Designing an antibody Fv against RimM

A phenylalanine on a strand, flanked by small hydrophobic side chains and bordered by lysines and arginines, marked the binding site on ribosome maturation factor RimM from Sphingomonadaceae. Nothing here was measured: all structures and effects on binding were computed.

Target sequence: MPTDKPVTLAVVAGAHGVTGEVRLKLFGEGVAALKRYRAFNDSALTVEKLREDGKGGAVARLAGVTDRNAAEALRGTLLTV

Starting Fv: VH: DVQLQESGPSLVKPSQTLSLTCSVTGDLKRVGIMSWIRKFPGNRLEYMGYVLDPRNLGYNPSLKSRISITRDTSKNQYYLDLNSVTTEDTATYYCANLFLDYWGQGTLVTVSA VL: DIVLTQSPATLSVTPGNSVSLSCRASQSISDSLHWYQQKSHESPRLLIKFASSSDSGIPSRFSGSGSGTDFTLSINSVETEDFGMYFCQQDSGWSSTFGGGTKLEIK

Here is the predicted structure of the unmutated complex.
């Protein structure tokens, strides 16, 4: 089995609110694993803020994502390290 | 910008394995996690399971002993194998992404002697 | 597993009138409830995600509400193209389930 595949921690489920935050569906260890990293996808995605949503997921602010349409366009994006 | 298409036999005999392929074209990053769903006669939908990779997959518990969902990233294809079928497995089978906003056209599979 | 119960099973309506379709979850799923339309010989089409958020390109006459266990899809001024099956679906975990569907038919 190859050992060079990215480890996937989350997937963007869509926009949260109107200012560009995203909803995350979490794999594995949940939000604690995401807090260990700030950059994802070979540094193409940077998490500026992260909070739990109280139902097993998280809400994140991603650098450069500033409105609902931009956040919604990320639906389906994997967050990998 | 993403297209999904199911293919495989339309008729399978009881006790055989039903094998289907989902071919993906377009923006492959939007279909990183694939699901299989079936619709029975009478319009009941059943989520069958999903696959991201061999470490990240999940199956409907009612099917767990008979189902395998796999992928071949070099061919942009996903596969469903359902073992030991009975007439109660007659359904239209769909592939879709995880969030179920991209669906294939569906393929009817009849299980009959 | 989480059971979704849709009611009514069949809803007959004259075009131009408004209707509401119900979906009830066997346990709280917060807002992880999504609505689909399926017409004859077509694949399901996502209408509403996260209980109340319209998917892109969905006519404004479709709206969703609810949280927890009780959810409603409303269709304001039903049009002839709206007849078909409507399903709710939950994905609060990784194992998804569907409701039994409501058939919307012309009266």
């Amino acid at each position: 089995m190859p050992t060079d595949k990215p480890v996937t921690l989350a997937v963007v489920a869509g926009a949260h609110g109107v200012t560009g935050e995203v909803r995350l569906k979490l794999f594995g260890e949940g939000v604690a694993a995401l807090k260990r990293y700030r950059a994802f996808n070979d540094s193409a995605l940077t998490v500026e803020k992260l909070r739990e949503d109280g139902k097993g997921g998280a809400v994140a602010r991603l650098a450069g994502v500033t409105d609902r349409n931009a956040a919604e366009a990320l639906r389906g994006t994997l967050l990998t390290v | 910008d993403v297209q999904l298409q199911e293919s495989g036999p339309s008729l399978v005999k009881p006790s055989q394995t039903l094998s289907l392929t989902c071919s993906v074209t377009g923006d492959l990053k939007r279909v990183g996690i694939m699901s299989w769903i079936r619709k029975f006669p009478g319009n009941r939908l059943e989520y069958m399971g999903y696959v991201l990779d061999p470490r990240n997959l999940g199956y409907n518990p009612s099917l767990k002993s008979r189902i395998s969902i796999t992928r071949d990233t070099s061919k942009n294809q996903y596969y469903l194998d359902l073992n030991s079928v009975t007439t109660e497995d007659t359904a239209t089978y769909y592939c879709a992404n995880l969030f179920l906003d991209y669906w294939g056209q569906g393929t009817l599979v009849t299980v009959s002697a | 597993d989480i059971v979704l119960t849709q009611s009514p099973a069949t809803l007959s309506v004259t075009p131009g009138n408004s209707v509401s379709l119900s979906c009830r979850a066997s346990q709280s799923i917060s807002d992880s409830l999504h609505w689909y339309q399926q017409k004859s010989h077509e694949s399901p089409r996502l209408l509403i995600k996260f209980a109340s958020s319209s998917d892109s390109g969905i006519p404004s006459r479709f709206s969703g509400s609810g949280s927890g266990t009780d959810f409603t899809l409303s269709i304001n001024s039903v049009e002839t193209e709206d007849f078909g099956m409507y399903f709710c679906q939950q994905d609060s975990g990784w194992s998804s389930t569907f409701g039994g569907g409501t058939k919307l038919e012309i009266k």

Numbering runs sequentially along each chain, and binder residues are labelled VH or VL. At the start, that phenylalanine, target F27, lay against VH I33, L52 and N56 and VL W94. VH F99 covered target V11, V12 and A13. Salt bridges joined VH D101 to target R75, VL D31 to target R23 and K55, and VL K49 to target E72.

1. VL D91M + VL G93L was predicted to be severely damaging relative to the starting design, which remained the running best. Both original CDR-L3 residues had made backbone hydrogen bonds to target K25. The mutant could not be placed reliably on the target. Losing an acid near a lysine or a glycine's flexibility might have been responsible, but the two changes could not be separated.

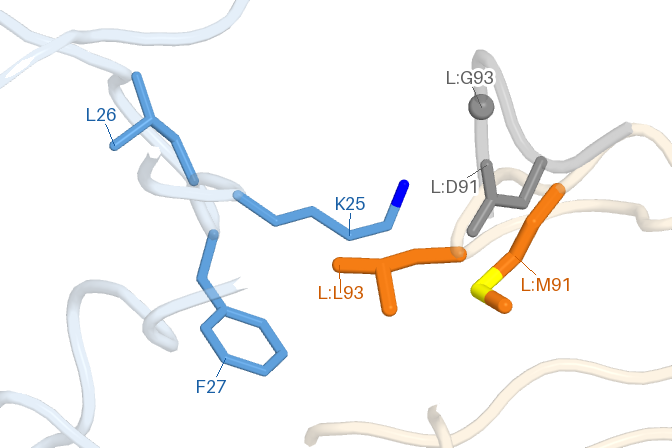
VL D91M + VL G93L laid onto the earlier pose near target K25, L26 and F27, with old side chains gray, new ones orange and target residues blue. Only one of the repeated predictions is pictured each time, with dashes for its possible hydrogen bonds; the discussion ignores those that don't recur across predictions.

2. VL W94N gave a better predicted binder and became the running best. The CDR-L3 tryptophan had rested on target K25 and F27, whereas the asparagine found no lasting partner. VH L98 now packed against target K25, and the backbone hydrogen bonds from VL D91 and G93 disappeared. Removing the bulky ring may have let neighbouring loops settle more comfortably.

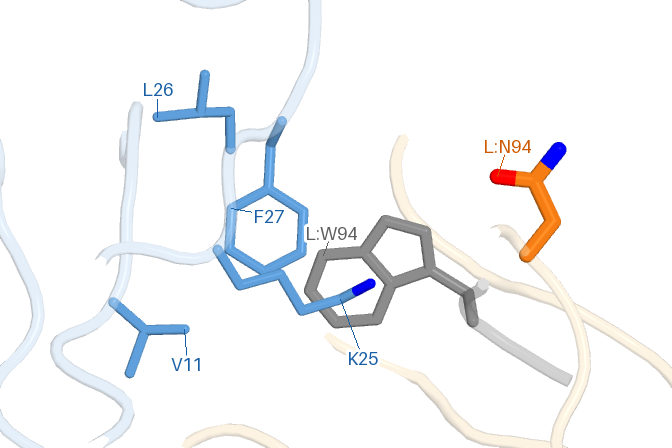
VL W94N beside target V11, K25, L26 and F27.

3. With VH L52I + VH L98D, predicted affinity was much lower, and the pair was dropped. VH L52 in CDR-H2 had originally touched target T8 and F27, while VH L98 in CDR-H3 lay along target K25. No dependable pose emerged. Burying a charge in place of leucine could be costly, though isoleucine's different branching might also have mattered.

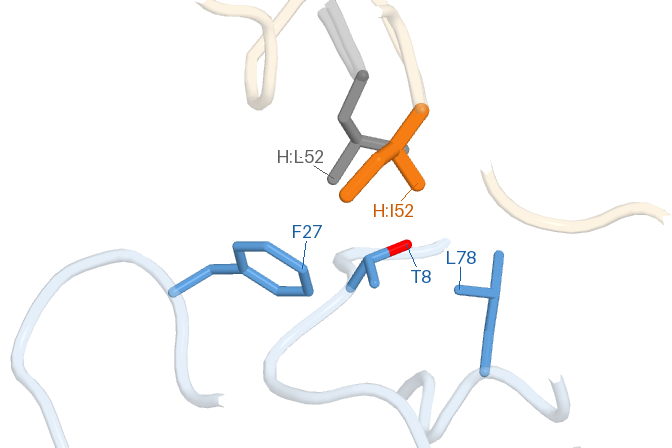
VH L52I with target T8, F27 and L78.

4. VH D101Y + VL G93K was predicted to be very harmful and was not kept. In CDR-H3, the salt bridge to target R75 gave way to tyrosine packing and a hydrogen bond to that arginine's backbone. Target R75 paired with VL D55 instead and lost its packing with VH F99 and VL K49, the latter now close to the like-charged target R68. The new lysine made no stable contact. Both changes made the binder more positive, which probably suited this basic site badly.

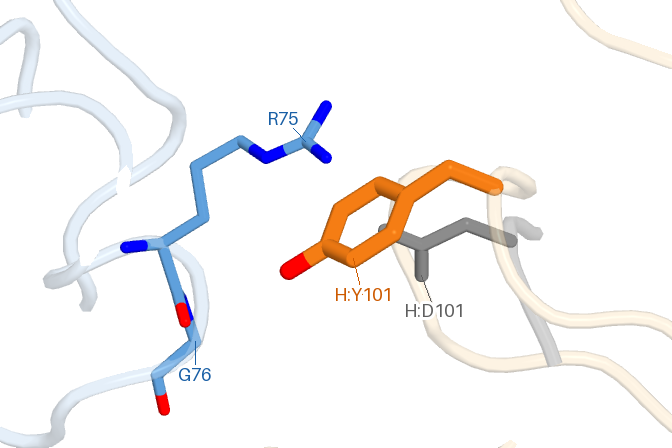
VH D101Y next to target R75 and G76.

5. VL S53D + VL S92V was predicted to be advantageous, and both changes joined VL W94N in the running best. In CDR-L2, a hydrogen bond to target R68 became a salt bridge, although the new acid also sat near target E72. In CDR-L3, valine grazed target K55 where serine had lacked a steady contact, and VL G93 regained its backbone hydrogen bond to target K25. The salt bridge was a plausible contributor, but this mutant isolated neither change.

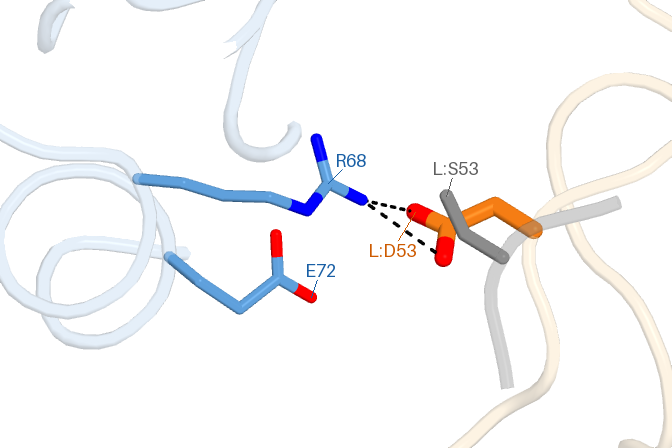
VL S53D with target R68 and E72.

6. VL D53L made a poorer predicted binder, so the aspartate stayed. Leucine only brushed target R68, and VL K49 stopped packing on target R75 while their positive charges lay close together. Pairing with the helical R68 thus seemed worth more than relief from the repulsion of target E72.

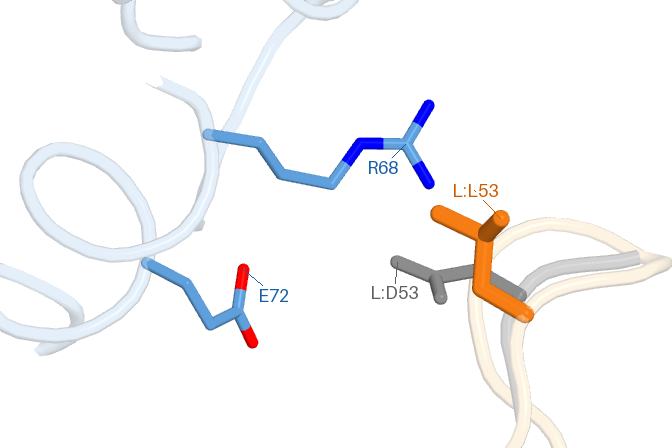
VL D53L with target R68 and E72.

7. VL S32Y left predicted affinity about the same and was not adopted. The CDR-L1 serine had hydrogen-bonded to target K55. Tyrosine bonded to target D53 instead and packed on both residues. Target K55 gained contacts with VL S28 and V92 but lost its salt bridge to VL D31, so gains and losses may have cancelled.

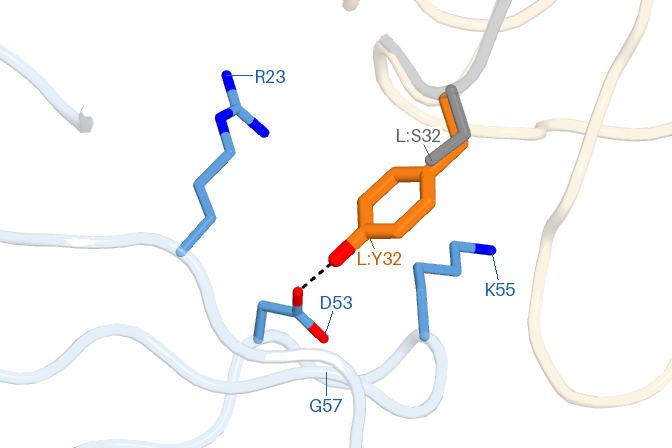
VL S32Y among target R23, D53, K55 and G57.

8. VH Y50P + VH L52R was predicted to be harmful, leaving the running best unchanged. In CDR-H2, the tyrosine had leaned on target F27 and the leucine on target T8, and neither replacement held a contact. VH I33 also lost target V11, though VH F99 reached target K25. Lost hydrophobic packing, perhaps compounded by proline's backbone constraint, was a likely cause.

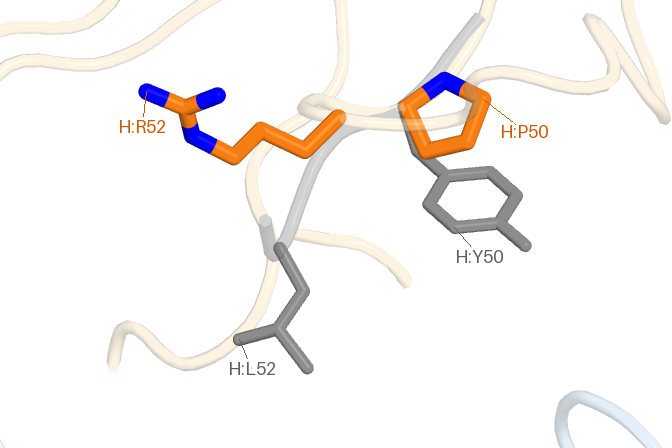
VH Y50P + VH L52R, with the old binder laid onto the new pose and no target residue near enough to draw.

9. Predicted affinity was lower for VL D31W, which was discarded. This CDR-L1 aspartate had bridged target R23 and K55. Tryptophan packed against target R23 and D53, but both salt bridges went, as did the hydrogen bond from VL S32 to target K55. Extra surface apparently could not replace a well-placed charge.

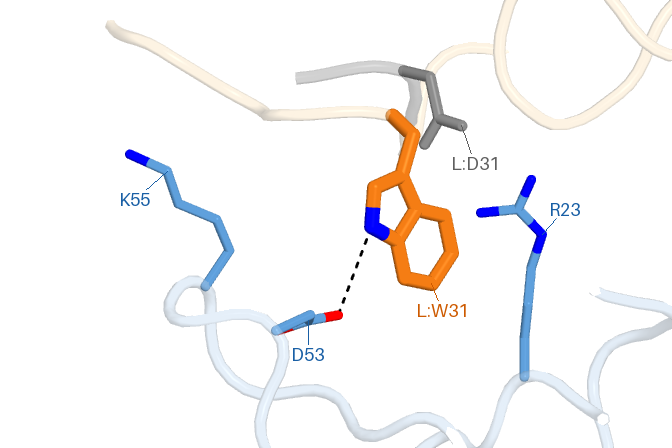
VL D31W near target R23, D53 and K55.

10. VL F50V was predicted to be damaging and was set aside. The CDR-L2 phenylalanine had spanned target A13 and R23, while valine reached only R23, which lost its salt bridge to VL D31. A flat ring may have helped hold the arginine in position for that pairing.

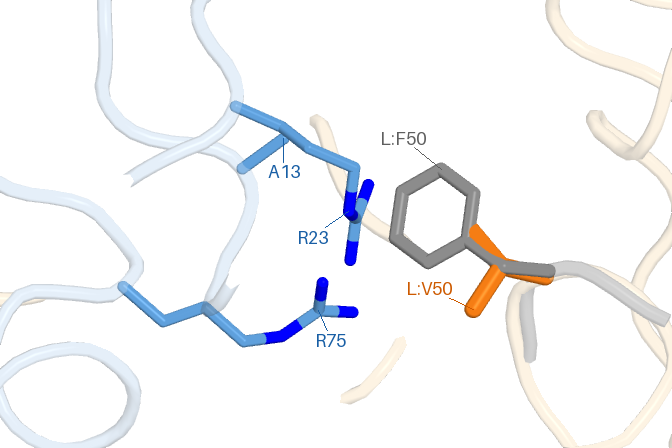
VL F50V with target A13, R23 and R75.

11. VH Y50F was predicted to be harmless but brought no gain, and tyrosine was retained. Either ring packed against target F27, suggesting that the hydroxyl contributed little.

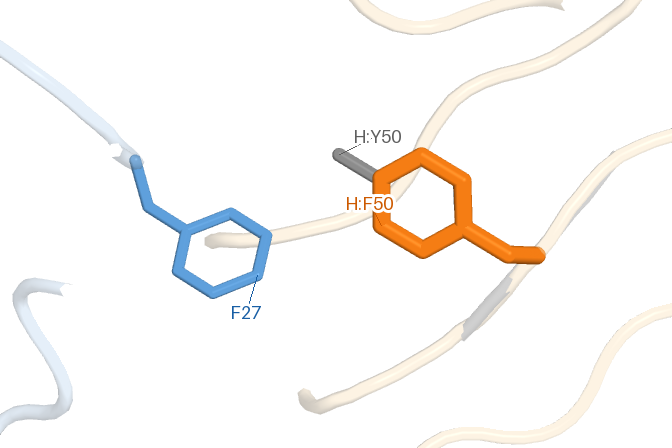
VH Y50F beside target F27.

12. VL F50Y was a comparable predicted binder and did not displace the running best. Tyrosine kept the contact with target R23 but not A13. Elsewhere, target K25 gained packing from VH F99, plus a salt bridge and a backbone hydrogen bond from VL D91. Since valine had also lost A13, the ring against R23 seemed the more important feature, although the new contacts might have compensated.

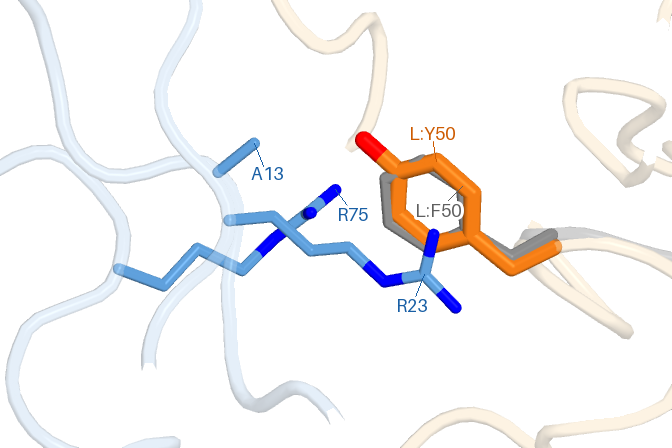
VL F50Y with target A13, R23 and R75.

13. VH I33V + VH F99I was predicted to be tolerated, with no real advantage, and was not carried forward. In CDR-H1, valine kept target F27 but gave up V11 and L78. In CDR-H3, isoleucine lost target V11 and V12, kept A13 and R75, and added a backbone hydrogen bond to R75. VH L52 and L98 came against target F27, and VH N56 bonded to the backbone of target G28, possibly making up for the smaller side chains.

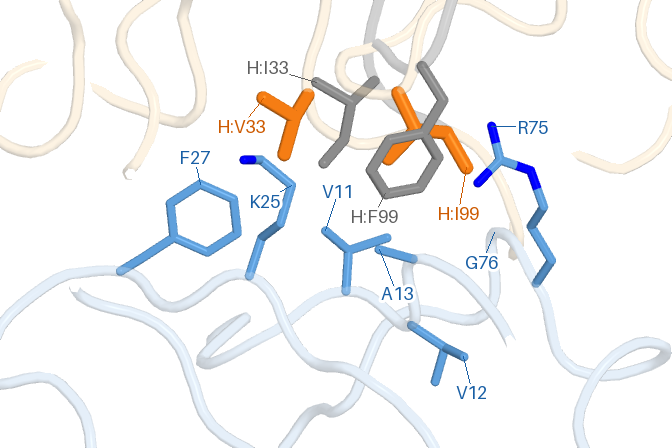
VH I33V + VH F99I among target V11, V12, A13, F27 and R75.

14. VL S30G made little difference to predicted affinity, and serine stayed. This CDR-L1 residue had packed on target K55, which glycine scarcely reached. That contact therefore appeared dispensable.

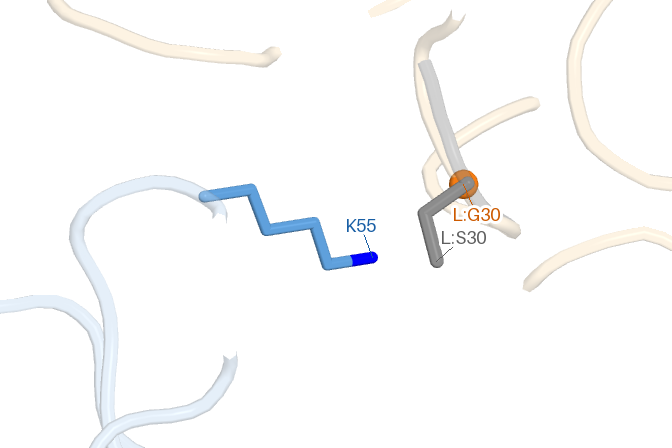
VL S30G next to target K55.

15. VH Y50M + VL F50W yielded a poorer predicted binder and was rejected. Methionine only skimmed target F27, where tyrosine had packed, while tryptophan preserved the contacts with target A13 and R23. VH I33 lost target V11, although VH L52 gained target F27 and VL D91 a backbone hydrogen bond to target K25. The missing VH ring offered one explanation, but the bulk of tryptophan could not be excluded.

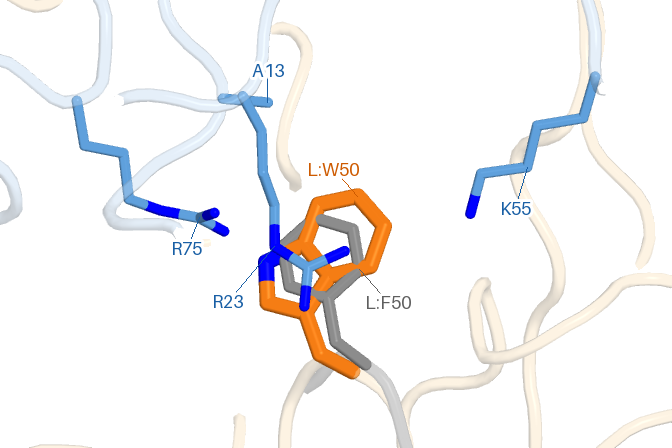
VL F50W with target A13, R23, K55 and R75.

The overall best was mutant 5, carrying VL S53D + VL S92V + VL W94N. It was a far better predicted binder than the starting Fv, with a confidently modelled interface.

Final Fv: VH: DVQLQESGPSLVKPSQTLSLTCSVTGDLKRVGIMSWIRKFPGNRLEYMGYVLDPRNLGYNPSLKSRISITRDTSKNQYYLDLNSVTTEDTATYYCANLFLDYWGQGTLVTVSA VL: DIVLTQSPATLSVTPGNSVSLSCRASQSISDSLHWYQQKSHESPRLLIKFASDSDSGIPSRFSGSGSGTDFTLSINSVETEDFGMYFCQQDVGNSSTFGGGTKLEIK

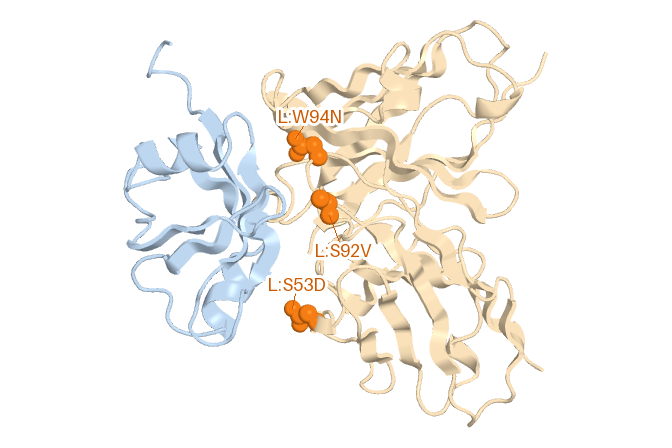
The whole final complex, with the target pale blue, the binder pale orange and side chains that differ from the start as orange spheres.

Overall, the predictions favored a hydrophobic centre with acidic edges. In the centre, VH I33, Y50, L52 and F99 covered the target strands around T8, V11, A13 and F27, and VH L98 lay against target K25. Phenylalanine or tyrosine suited both VH 50, facing target F27, and VL 50, facing target R23, while smaller hydrophobic residues were tolerated together at VH 33 and 99. At the edges, the preferred design had aspartate at VL 31 for target R23 and K55, at VL 53 for target R68 and, on less direct evidence, at VH 101 for target R75. Asparagine was favored over tryptophan at VL 94.

The predictions argued against trading those acids for hydrophobic side chains or shrinking VL 50 to valine. From paired changes only, they also cautioned against replacing VL D91 or G93, removing the ring at VH 50, and putting charges at VH 52 or 98.